Scientist: The target is bacterial methylated-DNA--protein-cysteine methyltransferase: MKMTALYQSPLGPLYFIEEDERLVEVGFGERAETSTTPLLREAMRQMDAYFNDTLTRFDLPLHPRGTEFQLKVWEALQTIPYGQTRSYQDIARIVGNVKAVRAVGGANNKNPISIIIPCHRVIGKNGKLIGYGGGLEKKAWLLAFEKRTPS

The starting minibinder is: MSKIERKYVALIEKRVDRAEKGGDDEIIRRMFRAASADIDVLAYYEGKEVGLKALDRLIKEGEYPESYRRLRKGFLERNPERFPALLAAEQ

The predicted pose of the binder on its target:
């Protein structure tokens, strides 16, 4: 059974979907909410901490669904530290197929767990923002947000 | 002014207004962090000079000039090679 929560972020509403005590989806927009769960409450707390600058690394049980290649890409994305970026070529090397740059881009764009799996941290080798499931403005915003800023 | 500039200036104004009328320190910090991201996105799309000019106009014409000066100082600190003389003047 899918359990769903909404979080109001600086980028508008985020929805969180849980199945079997694992997070399976985080996306931009609204969904009908259900009763909350311990996992959804913790995911909301961590997302709130992320936007309040008190969390730089999420620690949640994830179960994104995809092809074997997509899962490898999404796992590689999770190695990119807060405030850093990697190129699509870098991710292709990490997943063991330096020729798969376009396929990495496709997998990156199809990330089902936005922000927590940090696909916004992958950019073109020239610094160009190429794709993002929530739109390029949100990607630019998240990158700007993660750059360290003295208050 | 472009559509992007209008959009992000309006967002910046809304977040600063929330910070000024808000409550605790956490809300204030969150709003200024979001406004800082807004100005950086504006600068990404329209250029850093456009971003700086938007902040200067908000200081001159906006309701909360000290808050916009805070945002401007942070913007200069994030762009030290682009505006070195202006950054030096801020100490």
């Amino acid at each position: 059974m899918k359990m769903t929560a909404l979080y109001q972020s600086p980028l508008g509403p985020l929805y969180f979907i849980e199945e079997d005590e694992r997070l399976v989806e985080v996306g931009f927009g609204e969904r009908a909410e259900t009763s909350t769960t311990p996992l959804l409450r913790e995911a909301m707390r961590q997302m709130d901490a992320y936007f309040n600058d008190t969390l730089t690394r999420f620690d949640l049980p994830l179960h994104p669904r995809g092809t074997e290649f997509q899962l490898k890409v999404w796992e590689a994305l999770q190695t990119i530290p807060y405030g850093q970026t990697r190129s699509y070529q870098d991710i292709a090397r990490i997943v063991g197929n330096v020729k798969a740059v376009r396929a990495v881009g496709g997998a990156n764009n199809k990330n089902p767990i936005s922000i927590i799996i940090p696909c916004h941290r992958v950019i073109g080798k020239n610094g160009k923002l190429i794709g993002y499931g929530g739109g390029l403005e949100k990607k630019a915003w998240l990158l700007a947000f993660e750059k360290r800023t003295p208050s | 002014m472009s559509k992007i500039e209008r959009k992000y200036v309006a967002l910046i104004e809304k977040r600063v207004d929330r910070a000024e009328k808000g409550g605790d320190d956490e809300i204030i910090r969150r709003m200024f962090r979001a406004a800082s991201a807004d100005i950086d996105v504006l600068a990404y799309y329209e250029g850093k000079e456009v971003g700086l000019k938007a902040l200067d106009r908000l200081i001159k014409e906006g309701e909360y000039p000290e808050s916009y000066r805070r945002l401007r100082k942070g913007f200069l600190e994030r762009n030290p090679e682009r505006f070195p003389a202006l950054l030096a003047a801020e100490q």

All structures and binding effects here are computed predictions, not laboratory measurements.

The first trial is Tyr45Phe, in binder helix 2, where the tyrosine rests against target Glu137. Is predicted binding tighter or looser?

Colleague: Much tighter, and this becomes the reference. Phe45 touches target Leu136 as well as Glu137, and binder Arg29 gains a salt bridge to target Asp53. Losing the hydroxyl probably suits a largely nonpolar patch.

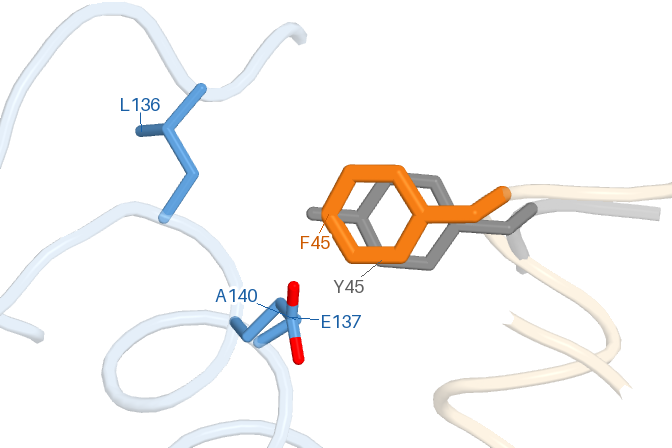
Tyr45Phe, with the old side chain gray, the new one orange, and target Leu136, Glu137 and Ala140 blue. Dashes in these pictures mark polar contacts in a single prediction; the discussion ignores those that don't recur across predictions.

Scientist: In helix 2, binder Arg29 and Arg33 both pair with target Asp53 and hydrogen-bond to the target backbone, at Asn52 and Phe145 respectively. Does Arg29Leu/Arg33Trp improve predicted affinity?

Colleague: No, it drops sharply, and no reliable bound arrangement emerges. Removing both positive partners of that aspartate is a plausible cause.

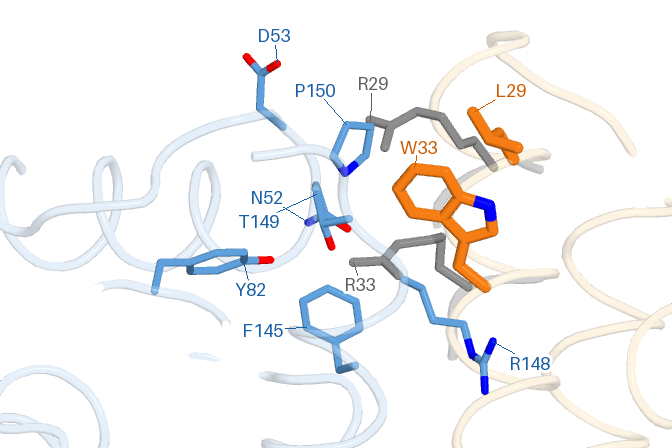
Arg29Leu/Arg33Trp beside target Asn52, Asp53 and Phe145.

Scientist: Tyr8Glu/Arg33Met changes that same Arg33 and a helix 1 tyrosine that hydrogen-bonds to target Glu137. The predicted consequence?

Colleague: Decline, a large one. Glu8 puts negative charge beside target Glu137, while Met33 still touches target Asp53 and Phe145 but cannot form a salt bridge. Both replacements may contribute.

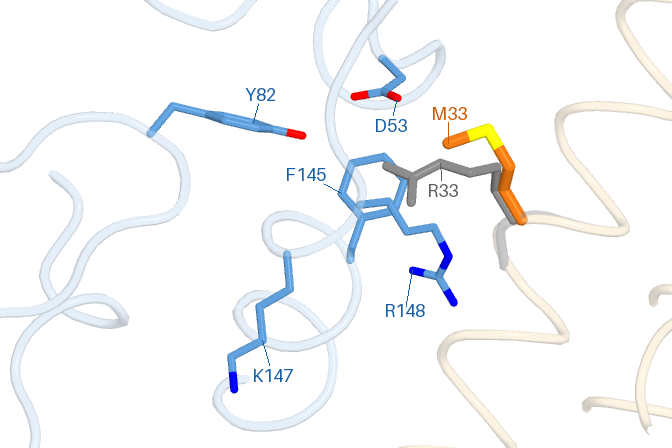
Arg33Met near target Asp53, Phe145 and Arg148.

Scientist: Binder Asp25, in helix 2, has no stable contact with the target. Could Asp25Glu boost binding?

Colleague: No, predicted binding stays about level, so the reference stands. Binder Arg33 picks up contact with target Arg148, but the glutamate finds no partner, which probably explains the indifference.

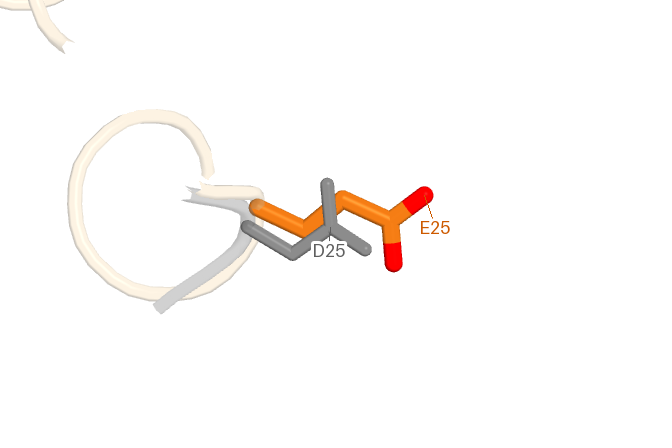
Asp25Glu, with no target residue close enough to show.

Scientist: Binder Arg15, in helix 1, lies against target Pro10 and hydrogen-bonds to its backbone. Tighter or looser after Arg15Tyr/Arg33His, which also changes a partner of target Asp53?

Colleague: Much looser in the prediction, with no trustworthy placement of the binder. Neither ring is likely to reproduce arginine's reach and charge, though their effects cannot be separated.

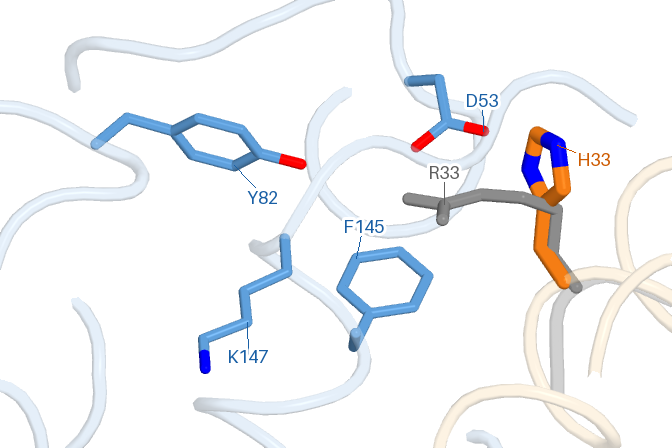
Arg33His overlaid on the reference pose, near target Asp53, Tyr82 and Phe145.

Scientist: In binder helix 2, Asp40 touches target Ala144, while Tyr44 rests on target Leu129 and hydrogen-bonds to its backbone. Does Asp40Ile/Tyr44Ile improve affinity?

Colleague: No, computed affinity drops. Ile40 keeps its contact, but Ile44 only grazes target Ala140. The binder shifts, and its Tyr8 loses the hydrogen bond to target Glu137. Isoleucine may be too short to stand in for Tyr44.

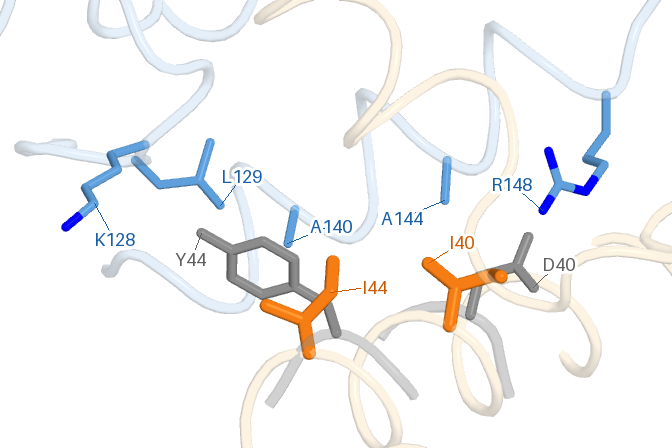
Asp40Ile/Tyr44Ile with target Leu129, Ala140 and Ala144.

Scientist: Binder Val41, in helix 2, sits against target Ala140 and Trp141. Give me a verdict on the predicted effect of Val41Met.

Colleague: Decline, and a steep one. No dependable complex emerges. The space probably fits a compact side chain and cannot take the longer methionine.

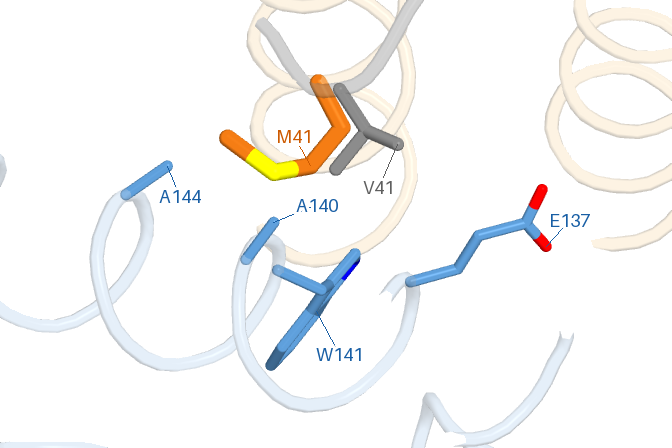
Val41Met beside target Ala140 and Trp141.

Scientist: On the same helix, binder Ala34 also touches target Trp141. Could Ala34Leu boost binding?

Colleague: No, it is expected to reduce binding greatly. Leucine additionally reaches target Pro10 and Phe145, but binder Arg30 loses its hydrogen bond to target Tyr7 and salt bridge to target Asp48. The added bulk seems to disrupt neighbouring polar contacts.

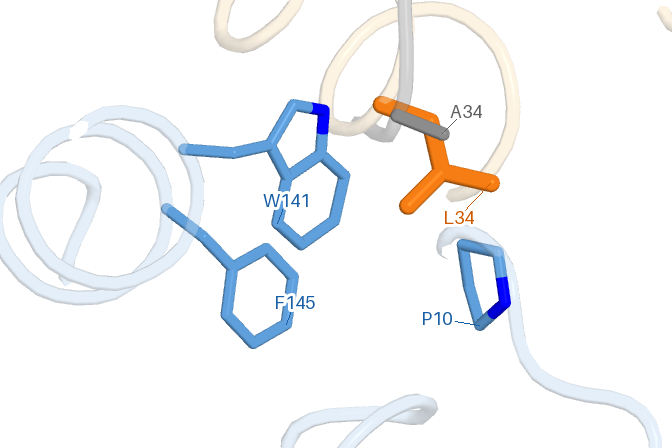
Ala34Leu among target Pro10, Trp141 and Phe145.

Scientist: Arg33Phe/Ala37Val changes the arginine paired with target Asp53 and a helix 2 alanine lying against target Trp141 and Phe145. Tighter or looser?

Colleague: Far looser, as modelled. Val37 adds contact with target Ala144, and Phe33 meets target Phe145 and Arg148 but gives up the salt bridge. Binder Tyr8 also lets go of target Glu137. Those losses may outweigh the new packing.

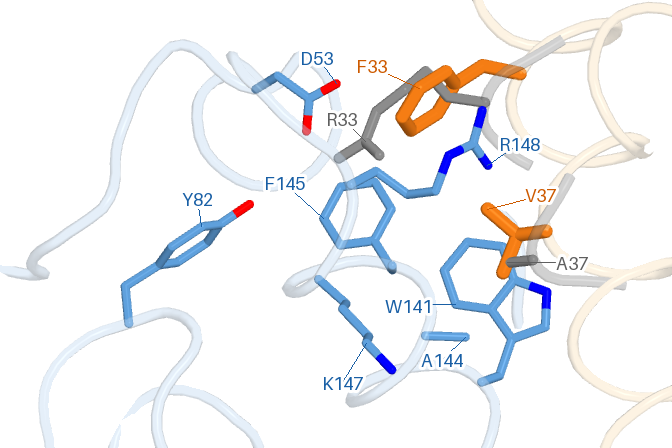
Arg33Phe/Ala37Val with target Asp53, Trp141, Ala144 and Phe145.

Scientist: Binder Glu26, in helix 2, just brushes target Asn52. Does Glu26Arg improve affinity?

Colleague: No, predicted affinity is about steady, and the reference stays. Arg26 settles against that asparagine, while binder Arg29 loses its bonds to target Asn52 and Asp53. Gain and loss may cancel.

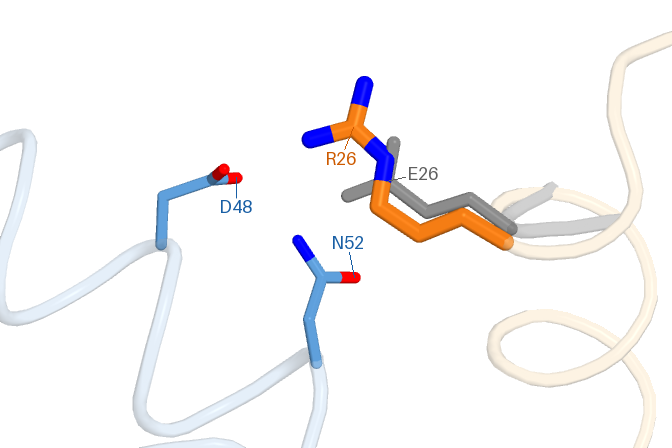
Glu26Arg near target Asp48 and Asn52.

Scientist: Gly22Ser/Ala37Thr changes a helix 1 glycine with no lasting target contact, plus the alanine against target Trp141 and Phe145. The predicted consequence?

Colleague: Improvement. This becomes the reference, with Phe45 retained. Thr37 keeps both aromatic contacts and adds target Ala144, and binder Phe45 gains target Ala140, although a few contacts elsewhere lapse, including binder Tyr44's hydrogen bond. Ser22 has no steady target partner. Threonine may fill the space better, but neither replacement is tried alone.

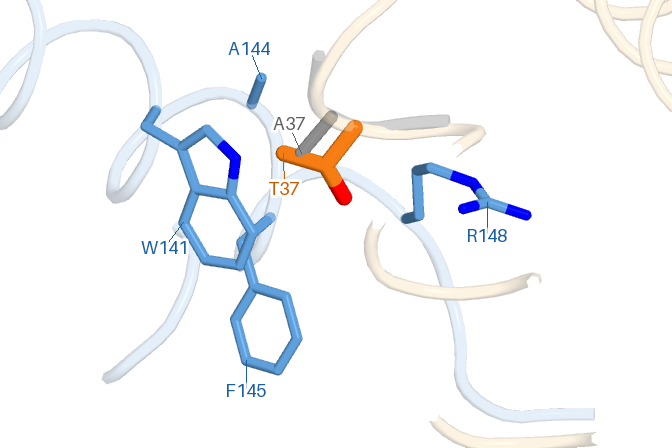
Ala37Thr beside target Trp141, Ala144 and Phe145.

Scientist: Binder Arg15 holds target Pro10, and binder Tyr44 still leans on target Leu129. Could Arg15Glu/Tyr44Thr boost binding?

Colleague: No, modelled binding falls a long way. Neither new residue keeps a stable target contact, so the binder probably loses its hold at both sites.

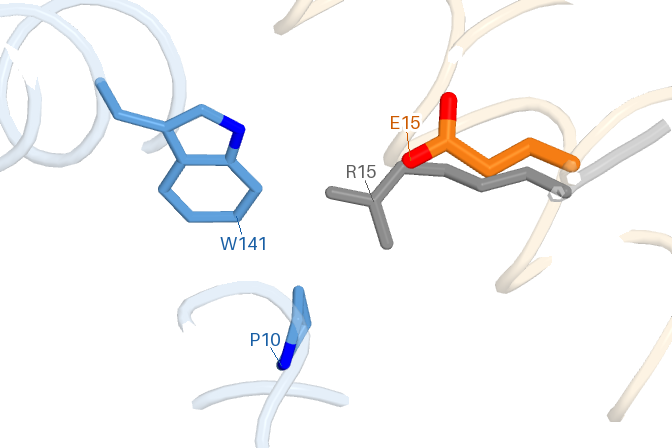
Arg15Glu with target Pro10 and Trp141.

Scientist: Binder Lys7, in helix 1, forms a salt bridge with target Glu137. Tighter or looser after Lys7Glu?

Colleague: Looser, by prediction. Two negative charges now sit together, and binder Tyr8 no longer rests against that target glutamate. Exchanging attraction for repulsion is the likely cause.

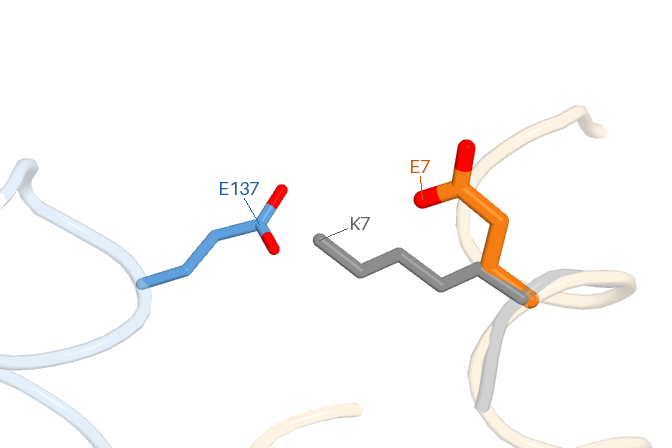
Lys7Glu beside target Glu137.

Scientist: Binder Val41 contacts target Ala140 and Trp141, and binder Phe45 covers target Leu136, Glu137 and Ala140. Does Val41Trp/Phe45Tyr improve affinity?

Colleague: No, predicted affinity drops heavily, and the binder's placement is uncertain. Tryptophan probably overfills position 41, while tyrosine restores the hydroxyl that was disfavoured earlier.

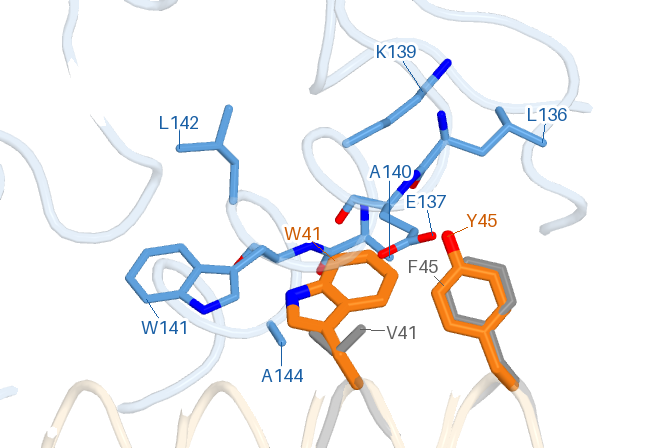
Val41Trp/Phe45Tyr overlaid on the reference pose, near target Leu136, Glu137, Ala140 and Trp141.

Scientist: Tyr44Val/Phe45Asn replaces the rings lying on target Leu129 and the patch around target Leu136. A verdict on the predicted effect?

Colleague: Decline, by a wide margin. Neither new side chain holds a target contact, and binder Val41 loses target Ala140. Both are probably too short, and asparagine is also polar for that patch.

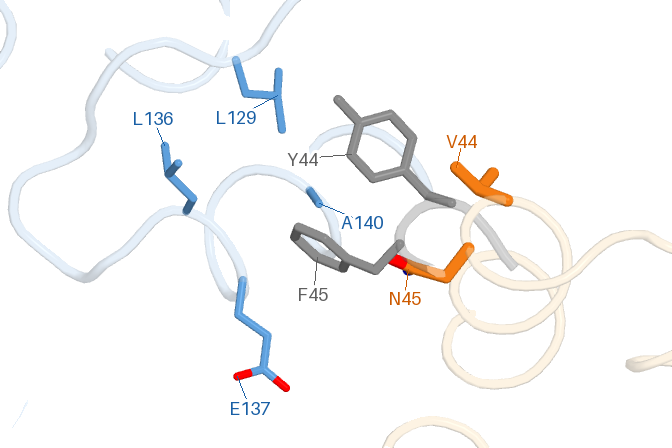
Tyr44Val/Phe45Asn with target Leu129, Leu136, Glu137 and Ala140.

Scientist: Val41Phe/Phe45Glu changes the two residues that meet target Ala140. Could it boost binding?

Colleague: No, expected binding is far weaker, with no convincing bound structure. Phenylalanine may crowd position 41, and glutamate would bring a like charge toward target Glu137.

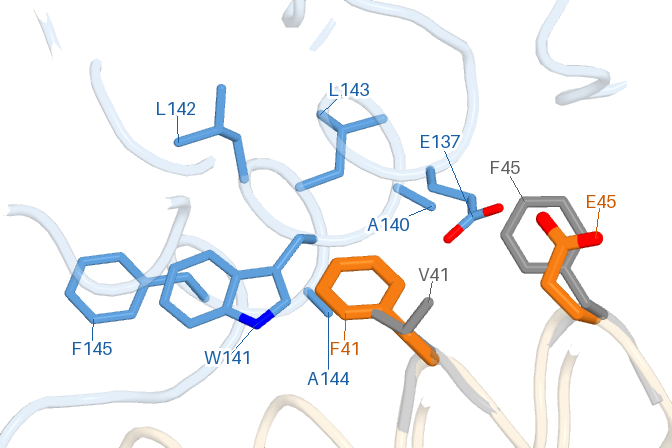
Val41Phe/Phe45Glu overlaid on the reference pose, near target Glu137, Ala140 and Trp141.

Scientist: Binder Arg33 bonds to target Asp53 and the backbone of target Phe145, but also lies near the target's positive Arg148. Tighter or looser after Arg33Met alone?

Colleague: Looser, as computed. Met33 merely touches the aspartate, with both bonds gone. They appear to be worth more than any relief from the nearby positive charge.

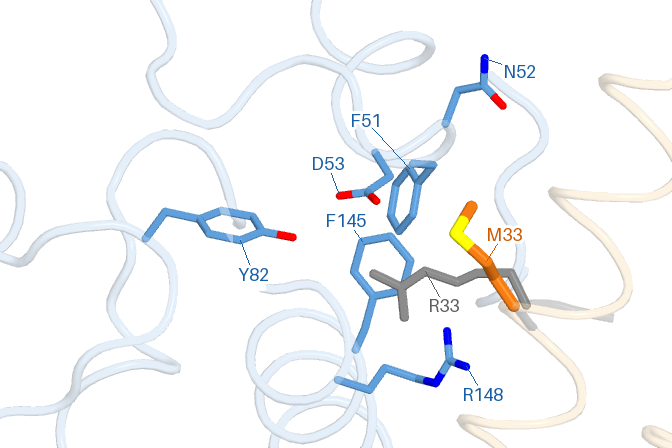
Arg33Met among target Asp53, Phe145 and Arg148.

Scientist: Which design ranks highest overall?

Colleague: The one carrying Gly22Ser/Ala37Thr/Tyr45Phe, predicted to bind far better than the start: MSKIERKYVALIEKRVDRAEKSGDDEIIRRMFRAASTDIDVLAYFEGKEVGLKALDRLIKEGEYPESYRRLRKGFLERNPERFPALLAAEQ

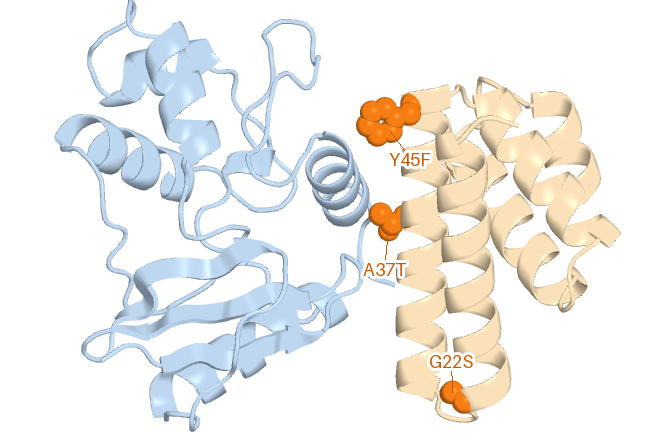
The whole final complex, with the target pale blue, the binder pale orange and the Gly22Ser/Ala37Thr/Tyr45Phe side chains as orange spheres.

Scientist: What does this target want from a binder?

Colleague: The predictions favour a close fit between binder helix 2 and the target surface from Leu136 to Phe145. On the binder, that means phenylalanine at 45, compact valine at 41 and small alanine at 34. Threonine at 37 is favoured together with serine at 22. Tyrosine at 44 appears useful for reaching target Leu129, though it changes only in paired replacements.

Around that core, they favour complementary polar groups: binder Lys7 and Tyr8 at target Glu137, binder Arg33 at target Asp53, and probably binder Arg30 at target Asp48 and Arg15 at the backbone of target Pro10. They disfavour extra bulk at binder positions 34 and 41, polar groups at 45, negative charge near target Glu137, and trading binder Arg33's bonds for nonpolar contact.